Antibody Fv design against the bacterial ribosomal silencing factor RsfS

The binder, an antibody Fv, covered a surface of RsfS made up of a partly hydrophobic face of strands, an adjoining helix and loops carrying several charged side chains.

Target sequence: MTNLATKNSDNLREIILEGLSDGKASDLKVFEVRDLTTIADYMVIATGTSTRQVKALSQRVSTLVKDAGYLVHGIEGEIGYEWVLVDVGDVLVHIMHPDTRAFYQLERLWESHVGT

Starting design: VH: DVQLQESGPSLVKPSQTLSLTCSVTGDPDSVQLWSWIRKFPGNRLEYMGYVFVYGAAYYNPSLKSRISITRDTSKNQYYLDLNSVTTEDTATYYCANESMKYWGQGTLVTVSA VL: DIVLTQSPATLSVTPGNSVSLSCRASQSIGDKLHWYQQKSHESPRLLIKYASTLESGIPSRFRGRGRGTRFRLSINSVETEDFGMYFCQQGLNRPFTFGGGTKLEIK

A model of the two together, with the target as the first chain:
């Protein structure tokens, strides 16, 4: 029997957002990207104020999505914790140190295509 | 629009590392993620992985012990390294953008003694 | 991995006639199916994303339908430029996987 909640990208998004918020991530942004890419439905960008918080947030997200029955397909950036990518399939989670986020400004591309 | 072009050796010996470059022109700042895909003889396609412009990557588990996807953003170039190749790695290799709408022309790599 | 099975393997058609190509997934993939065309000596070209959304610049004679495990690509009034290989790709689970292709050839 398929668990529809574990296959619904909106539910996955909400689990991740709650986990990041509970972990005190700052500047949390969500972009719906199905119209721009076939890689994922959502890009989530969050800031941890230190590399220690970036690590804690990435571990929190990974644990929460696994406990909810989702597969974590990959985690990259665990050496320096200035930028961690958690690939959960339909949702790509970017957890970034403030300096890294300000320098690369990843959300500017997605903001221009969201149609705000 | 972006333009992509793969480059690298057309012949690699078994046990060596296959190294390819994807060069991006046109509007390189409009794309944040690059994929590598290969097509085997007999028309079988395999998704190899992706890299974000800032170095975070995903790898197909079947390749994870052998693959590295990296980048040099100052050159707008994205790299594929595949270690310990065998004749079964003979394929046409493509890079593609994040929507997989824009693909390079492909480069045939033959692995042979 | 999710297996995609395309049929038929080869489809011969006279230009002007309509055709339909099949892709079946080994498990439900929702609408996470994409269609590509690859002509001889060219790279793949994205035709349809998310089962039914026509990519910009693709002629309206192409149409995708399906959800779950069964998907079809239709070409209304095939033109000579349409001959080549057609691949489906699932985007639900990593790694992404492709079907074995359908060759559309002139009769």
């Amino acid at each position: 029997m398929t668990n529809l909640a574990t296959k619904n990208s909106d539910n996955l998004r909400e689990i991740i957002l709650e986990g990041l918020s509970d972990g005190k991530a700052s500047d949390l942004k969500v972009f719906e990207v199905r119209d721009l890419t076939t890689i994922a439905d959502y890009m989530v960008i969050a800031t941890g104020t230190s590399t220690r918080q970036v690590k804690a947030l990435s571990q929190r997200v990974s644990t929460l999505v696994k406990d909810a029955g989702y597969l974590v397909h990959g985690i990259e950036g665990e050496i320096g914790y200035e930028w961690v990518l958690v690939d959960v399939g339909d949702v790509l989670v970017h957890i970034m140190h403030p300096d890294t986020r300000a320098f690369y400004q990843l959300e500017r591309l997605w903001e221009s295509h969201v149609g705000t | 629009d972006v333009q992509l072009q793969e480059s690298g050796p057309s012949l690699v010996k078994p046990s060596q590392t296959l190294s390819l470059t994807c060069s991006v022109t046109g509007d390189p700042d409009s794309v944040q993620l690059w994929s590598w895909i290969r097509k085997f003889p007999g028309n079988r396609l395999e998704y190899m992985g992706y890299v974000f412009v800032y170095g975070a990557a995903y790898y197909n588990p079947s390749l994870k012990s052998r693959i590295s996807i990296t980048r040099d953003t100052s050159k707008n170039q994205y790299y594929l390294d595949l270690n310990s190749v065998t004749t079964e790695d003979t394929a046409t290799y493509y890079c593609a953008n994040e929507s997989m709408k824009y693909w390079g022309q492909g480069t045939l790599v033959t692995v042979s003694a | 991995d999710i297996v995609l099975t395309q049929s038929p393997a080869t489809l011969s058609v006279t230009p002007g006639n309509s055709v339909s190509l099949s892709c079946r997934a080994s498990q439900s993939i929702g609408d996470k199916l994409h269609w590509y065309q690859q002509k001889s000596h060219e790279s793949p070209r994205l035709l349809i994303k998310y089962a039914s959304t026509l990519e910009s610049g693709i002629p309206s004679r192409f149409r995708g339908r399906g959800r779950g495990t069964r998907f079809r690509l239709s070409i209304n009034s095939v033109e000579t430029e349409d001959f080549g290989m057609y691949f489906c790709q699932q985007g639900l689970n990593r790694p992404f996987t492709f079907g074995g292709g359908t060759k559309l050839e002139i009769k």

All structures and effects on binding described here were computed, not measured, and may be mistaken. Residues are numbered sequentially along each chain. Each step was compared with the baseline, the best design up to that point.

The first step combined heavy-chain Y54L/Y58R with light-chain Y50H. Heavy-chain Y54 had rested on target W83, Y104 and L106, while Y58 only grazed the target. Light-chain Y50 had lain against target R34 and T38 and hydrogen-bonded to the T37 backbone. The variant ranked worse. R58 formed salt bridges with target E76 and D87, but L54 lost W83 and the tyrosine's hydrogen bond to the Y104 backbone, and H50 kept only R34. These losses may have outweighed the new charge pairs.

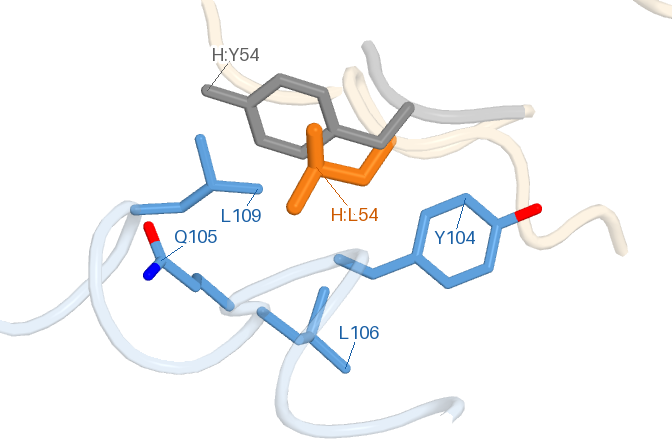
Heavy-chain Y54L near target Y104, L106 and L109 (blue), with the old side chain (gray) laid onto the new pose and the new one in orange. Only one of the repeated predictions is pictured each time, with dashes for its possible hydrogen bonds; some don't hold up in repeat predictions, and the text doesn't count them.

Next came heavy-chain Y54M/M100T with light-chain L92G. Y54 had the contacts just described, while M100 and L92 had only brushed target T38 and D90, respectively. The calculation favored this combination, and it became the baseline. M54 still packed on target W83 and Y104, whereas T100 and G92 made no steady contact. No mutation was tested alone, and the contacts do not explain the gain.

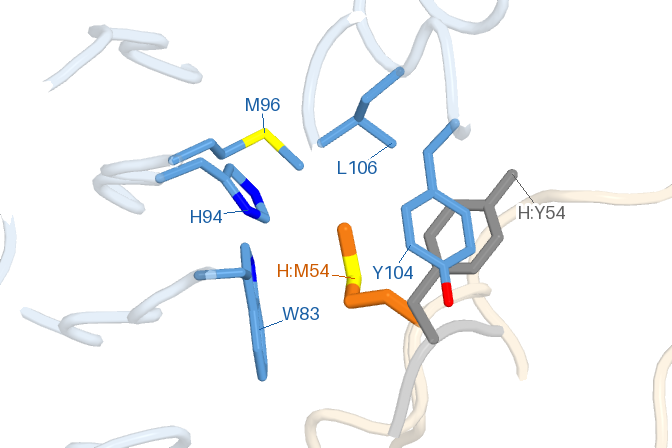
Heavy-chain Y54M with target W83, H94, M96, Y104 and L106.

Light-chain R94S replaced an arginine that formed a salt bridge with target D87, hydrogen-bonded to the I39 and G89 backbones and leaned on H73. Predicted binding was far weaker. Serine retained only H73, and heavy-chain Y50 also lost its hydrogen bond to D87. A short, neutral side chain presumably could neither reach the backbone groups nor pair with the aspartate.

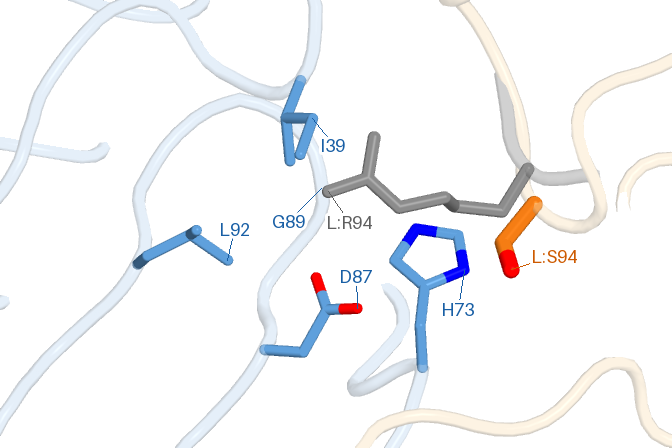
Light-chain R94S with target I39, H73, D87 and G89.

In heavy-chain E98Q/T100M, the glutamate had packed on target I39 and bonded through its backbone to T37, and the threonine had no steady partner. The pair was predicted to improve binding and was carried forward. Q98 kept the backbone bond and packed on target W110, while the restored M100 skimmed T38. A neutral amide may be easier to bury there than a carboxylate, though the two effects were not separated.

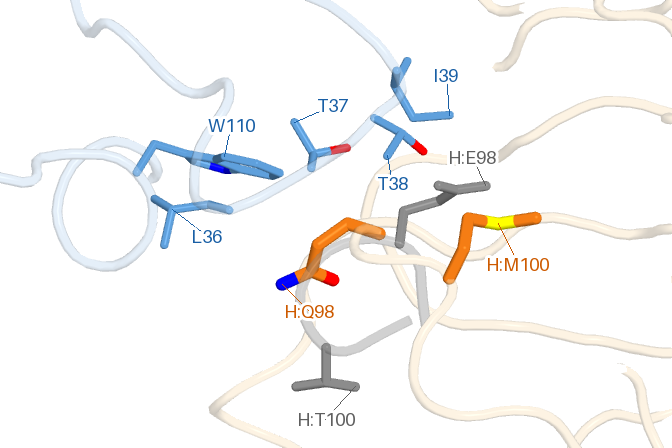
Heavy-chain E98Q/T100M with target T37, T38, I39 and W110.

Heavy-chain A56F enlarged a small residue that sat on target L85. This design ranked worse. The ring reached target E76, G77 and W83 as well, but heavy-chain Y50 lost its bond to D87, F52 left M43 and M54 left Y104. The added bulk seems to have displaced its neighbors in the loop.

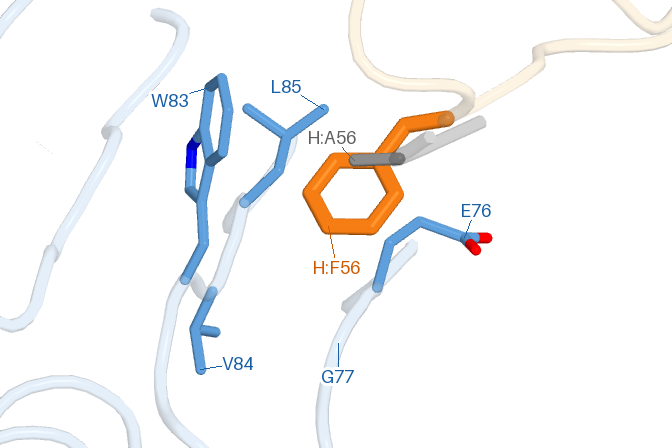
Heavy-chain A56F with target E76, G77, W83 and L85.

Heavy-chain Q32T was then tried with light-chain D31Q/F96M. Q32 had packed on target L109 and W110 and hydrogen-bonded to the latter, D31 had formed a salt bridge with R34, and F96 had touched I39. The calculation strongly disfavored the set. T32 and M96 kept their packing, but the hydrogen bond and salt bridge disappeared, and heavy-chain Q98 came off W110. The lost polar contacts are a plausible cause, although no one mutation can be blamed.

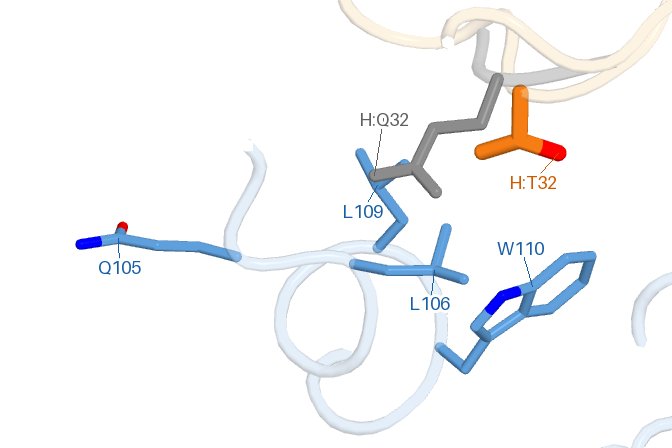
Heavy-chain Q32T with target L106, L109 and W110.

Heavy-chain S30D/Y50T altered a serine at the edge of target L109 and a tyrosine that covered I39 and L85 and hydrogen-bonded to D87. The result was predicted to bind much more weakly. D30 stayed peripheral, while T50 scarcely reached I39, and heavy-chain residues 52, 54 and 56 each lost some packing. Removing the tyrosine probably mattered more.

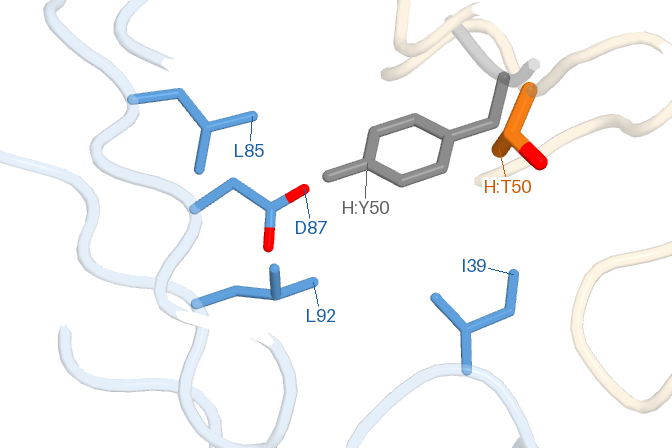
Heavy-chain Y50T with target I39, L85, D87 and L92.

Heavy-chain Y58H and light-chain G91Y changed two marginal residues, the first near target H73 and D87 and the second near D90. Together they ranked far worse. H58 had no steady contact and Y91 packed on target T38. Some contacts formed nearby, but heavy-chain Y50, M54 and A56 lost their links to D87, Y104 and L85, respectively. Fitting a ring where glycine had been may have shifted the binder.

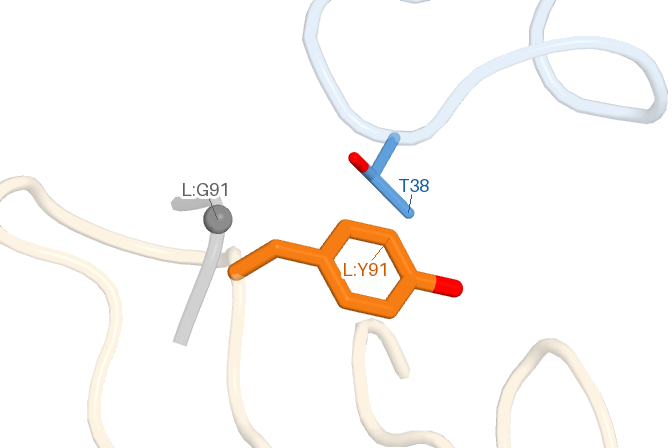
Light-chain G91Y with target T38.

Light-chain Y50N removed the ring that lay on target R34 and T38, along with its bond to the T37 backbone. It was predicted to impair binding severely. Asparagine found a hydrogen bond to the R34 backbone but lost the packing. Like histidine earlier, it appeared too short to span this target loop.

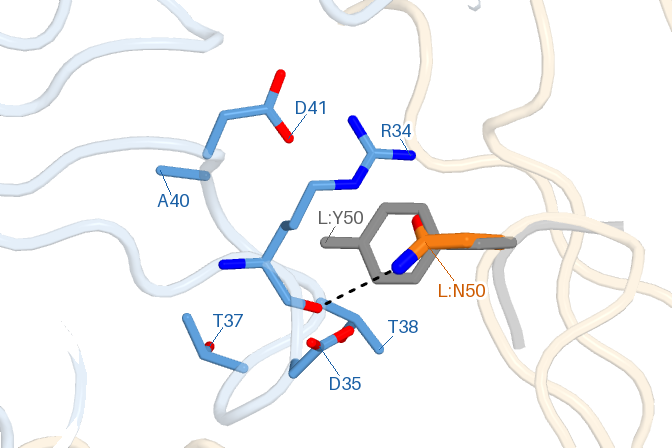
Light-chain Y50N with target R34, T37 and T38.

Light-chain R94E reversed the charge of the arginine that engaged target D87 and the I39 and G89 backbones. This was heavily disfavored by the calculation. Glutamate touched H73 and placed a negative charge close to D87. Since neutral serine had also fared badly, losing the arginine's bonds was probably costly even without the repulsion.

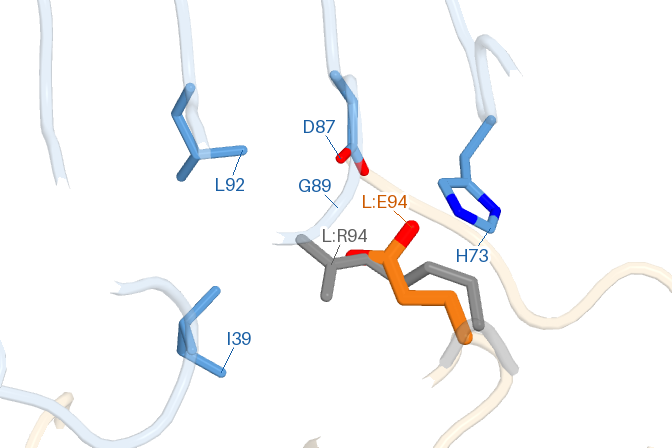
Light-chain R94E with target I39, H73, D87 and G89.

Heavy-chain L33N/S35R changed a leucine that packed on target I39 and a serine that barely met it. The variant was predicted to bind worse. R35 took up contact with I39 and hydrogen-bonded to T37, but N33 made only glancing contacts, and heavy-chain F52 and M54 lost part of their packing. Polar and charged groups may be a poor match for the isoleucine.

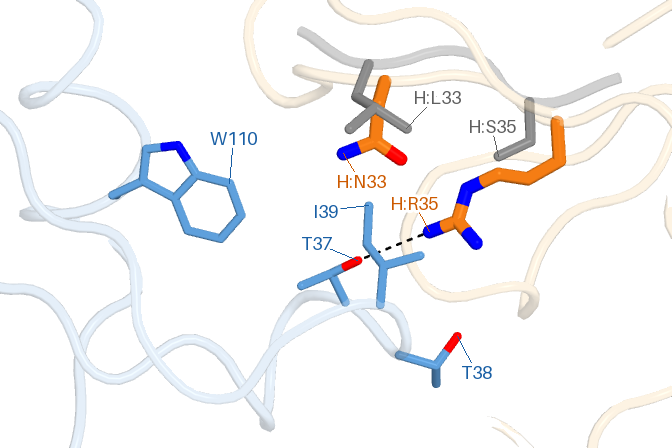
Heavy-chain L33N/S35R with target T37, T38 and I39.

Heavy-chain Y50S/Y58V shortened both the tyrosine on target I39, L85 and D87 and the one loosely beside H73 and D87. The design ranked far below the baseline. Neither new residue did more than graze the target, and light-chain R94 lost its bond to the I39 backbone and its packing on G89. As with threonine, a small residue at position 50 likely left a gap.

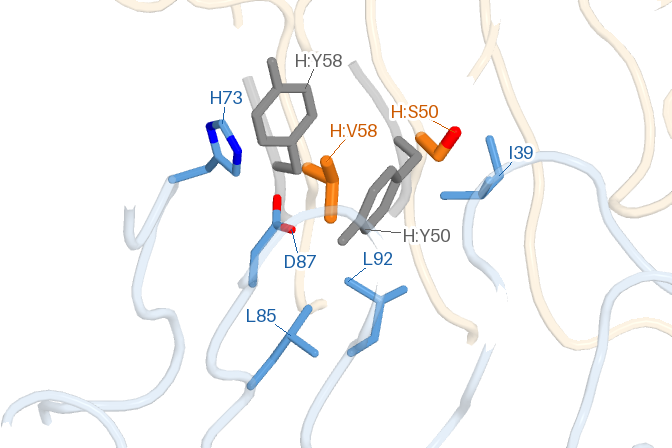
Heavy-chain Y50S/Y58V with target I39, H73, L85 and D87.

Heavy-chain L33P put proline in place of the leucine against target I39. The calculation disfavored it. Proline still packed on I39, but heavy-chain Q98 lost W110 and light-chain R94 lost its bond to the G89 backbone. The leucine may therefore have helped to position its neighbors, which a shorter, rigid residue did less well.

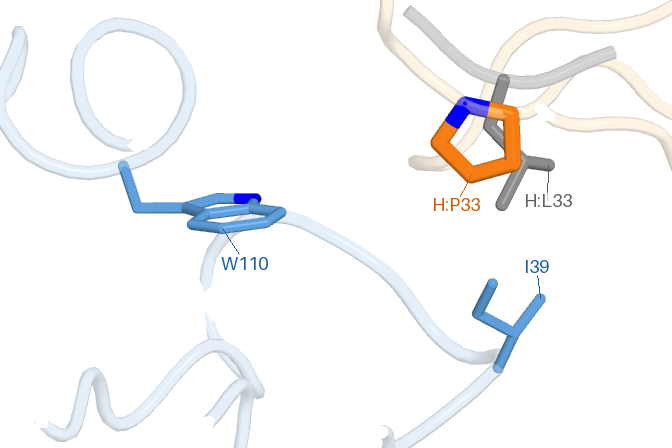
Heavy-chain L33P with target I39 and W110.

Heavy-chain M54Y restored the original residue where methionine had been packing on target W83 and Y104. The design was predicted to bind more tightly and became the baseline. Tyrosine packed on target W83, H94, M96, Y104 and L106, hydrogen-bonded to H94 and bonded through its backbone to W83. A ring with a hydroxyl apparently filled this pocket better, which suggests that the second step owed its gain to its other mutations.

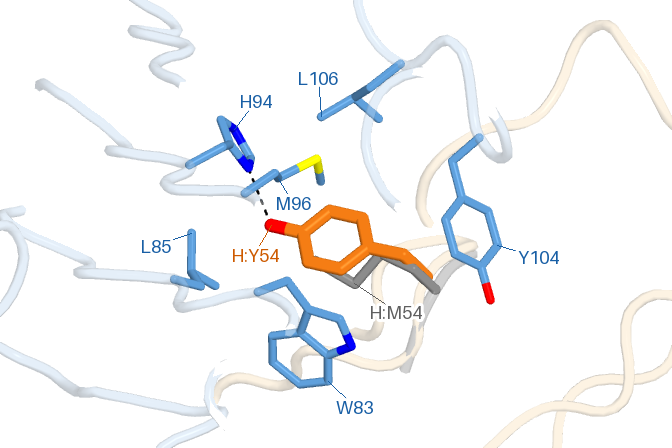
Heavy-chain M54Y with target W83, H94, M96, Y104 and L106.

Heavy-chain A56H replaced the alanine, which by then touched both target W83 and L85. It was predicted to bind far worse. Histidine added a contact with target E76, but heavy-chain Y50 lost L85 and D87, and F52 lost H94. This echoed phenylalanine and again pointed to a shortage of room.

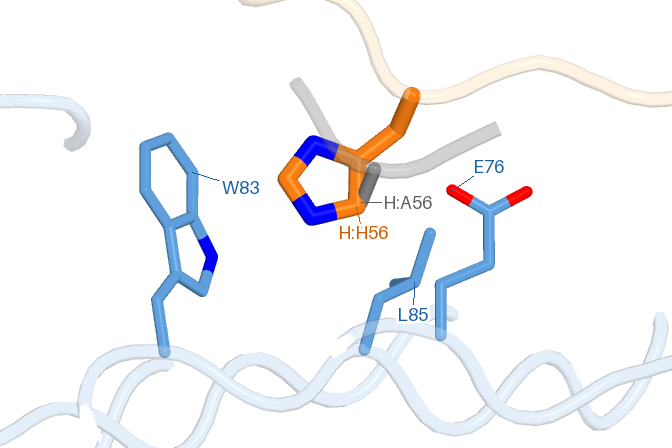
Heavy-chain A56H with target E76, W83 and L85.

The best design overall was the one produced by heavy-chain M54Y, which ranked far better than the start and had a confidently modelled interface. With heavy-chain positions 54 and 100 both restored, it differed from the start only by heavy-chain E98Q and light-chain L92G, whose separate contributions remained unknown.

Final design: VH: DVQLQESGPSLVKPSQTLSLTCSVTGDPDSVQLWSWIRKFPGNRLEYMGYVFVYGAAYYNPSLKSRISITRDTSKNQYYLDLNSVTTEDTATYYCANQSMKYWGQGTLVTVSA VL: DIVLTQSPATLSVTPGNSVSLSCRASQSIGDKLHWYQQKSHESPRLLIKYASTLESGIPSRFRGRGRGTRFRLSINSVETEDFGMYFCQQGGNRPFTFGGGTKLEIK

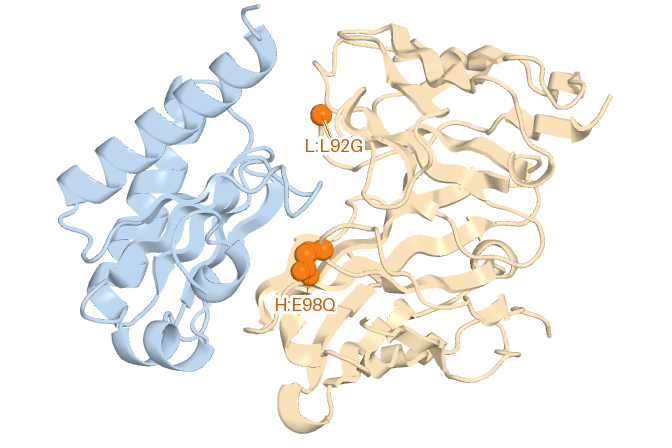
The whole final complex, with the target in pale blue, the binder in pale orange and the side chains that differ from the start as orange spheres.

On the target's strands, the predictions favored aromatic residues, namely heavy-chain Y54 in the pocket between W83, H94 and Y104 and, on less direct evidence, heavy-chain Y50 across L85 and D87. Heavy-chain F52 packed alongside them but was never varied. At the target's loops, they favored a long, positive side chain at light-chain 94 facing D87, tyrosine at light-chain 50 over R34 and T38, and leucine at heavy-chain 33 against I39. Neutral glutamine at heavy-chain 98 near W110, glycine at light-chain 92, and keeping heavy-chain Q32 and light-chain D31 were supported only in combinations.

The predictions argued against shortening the interface tyrosines, replacing light-chain R94 with a small or acidic residue, and putting a ring at heavy-chain 56 or, less certainly, light-chain 91. New contacts did not pay off when they came at the expense of the hydrogen bond between heavy-chain Y50 and target D87.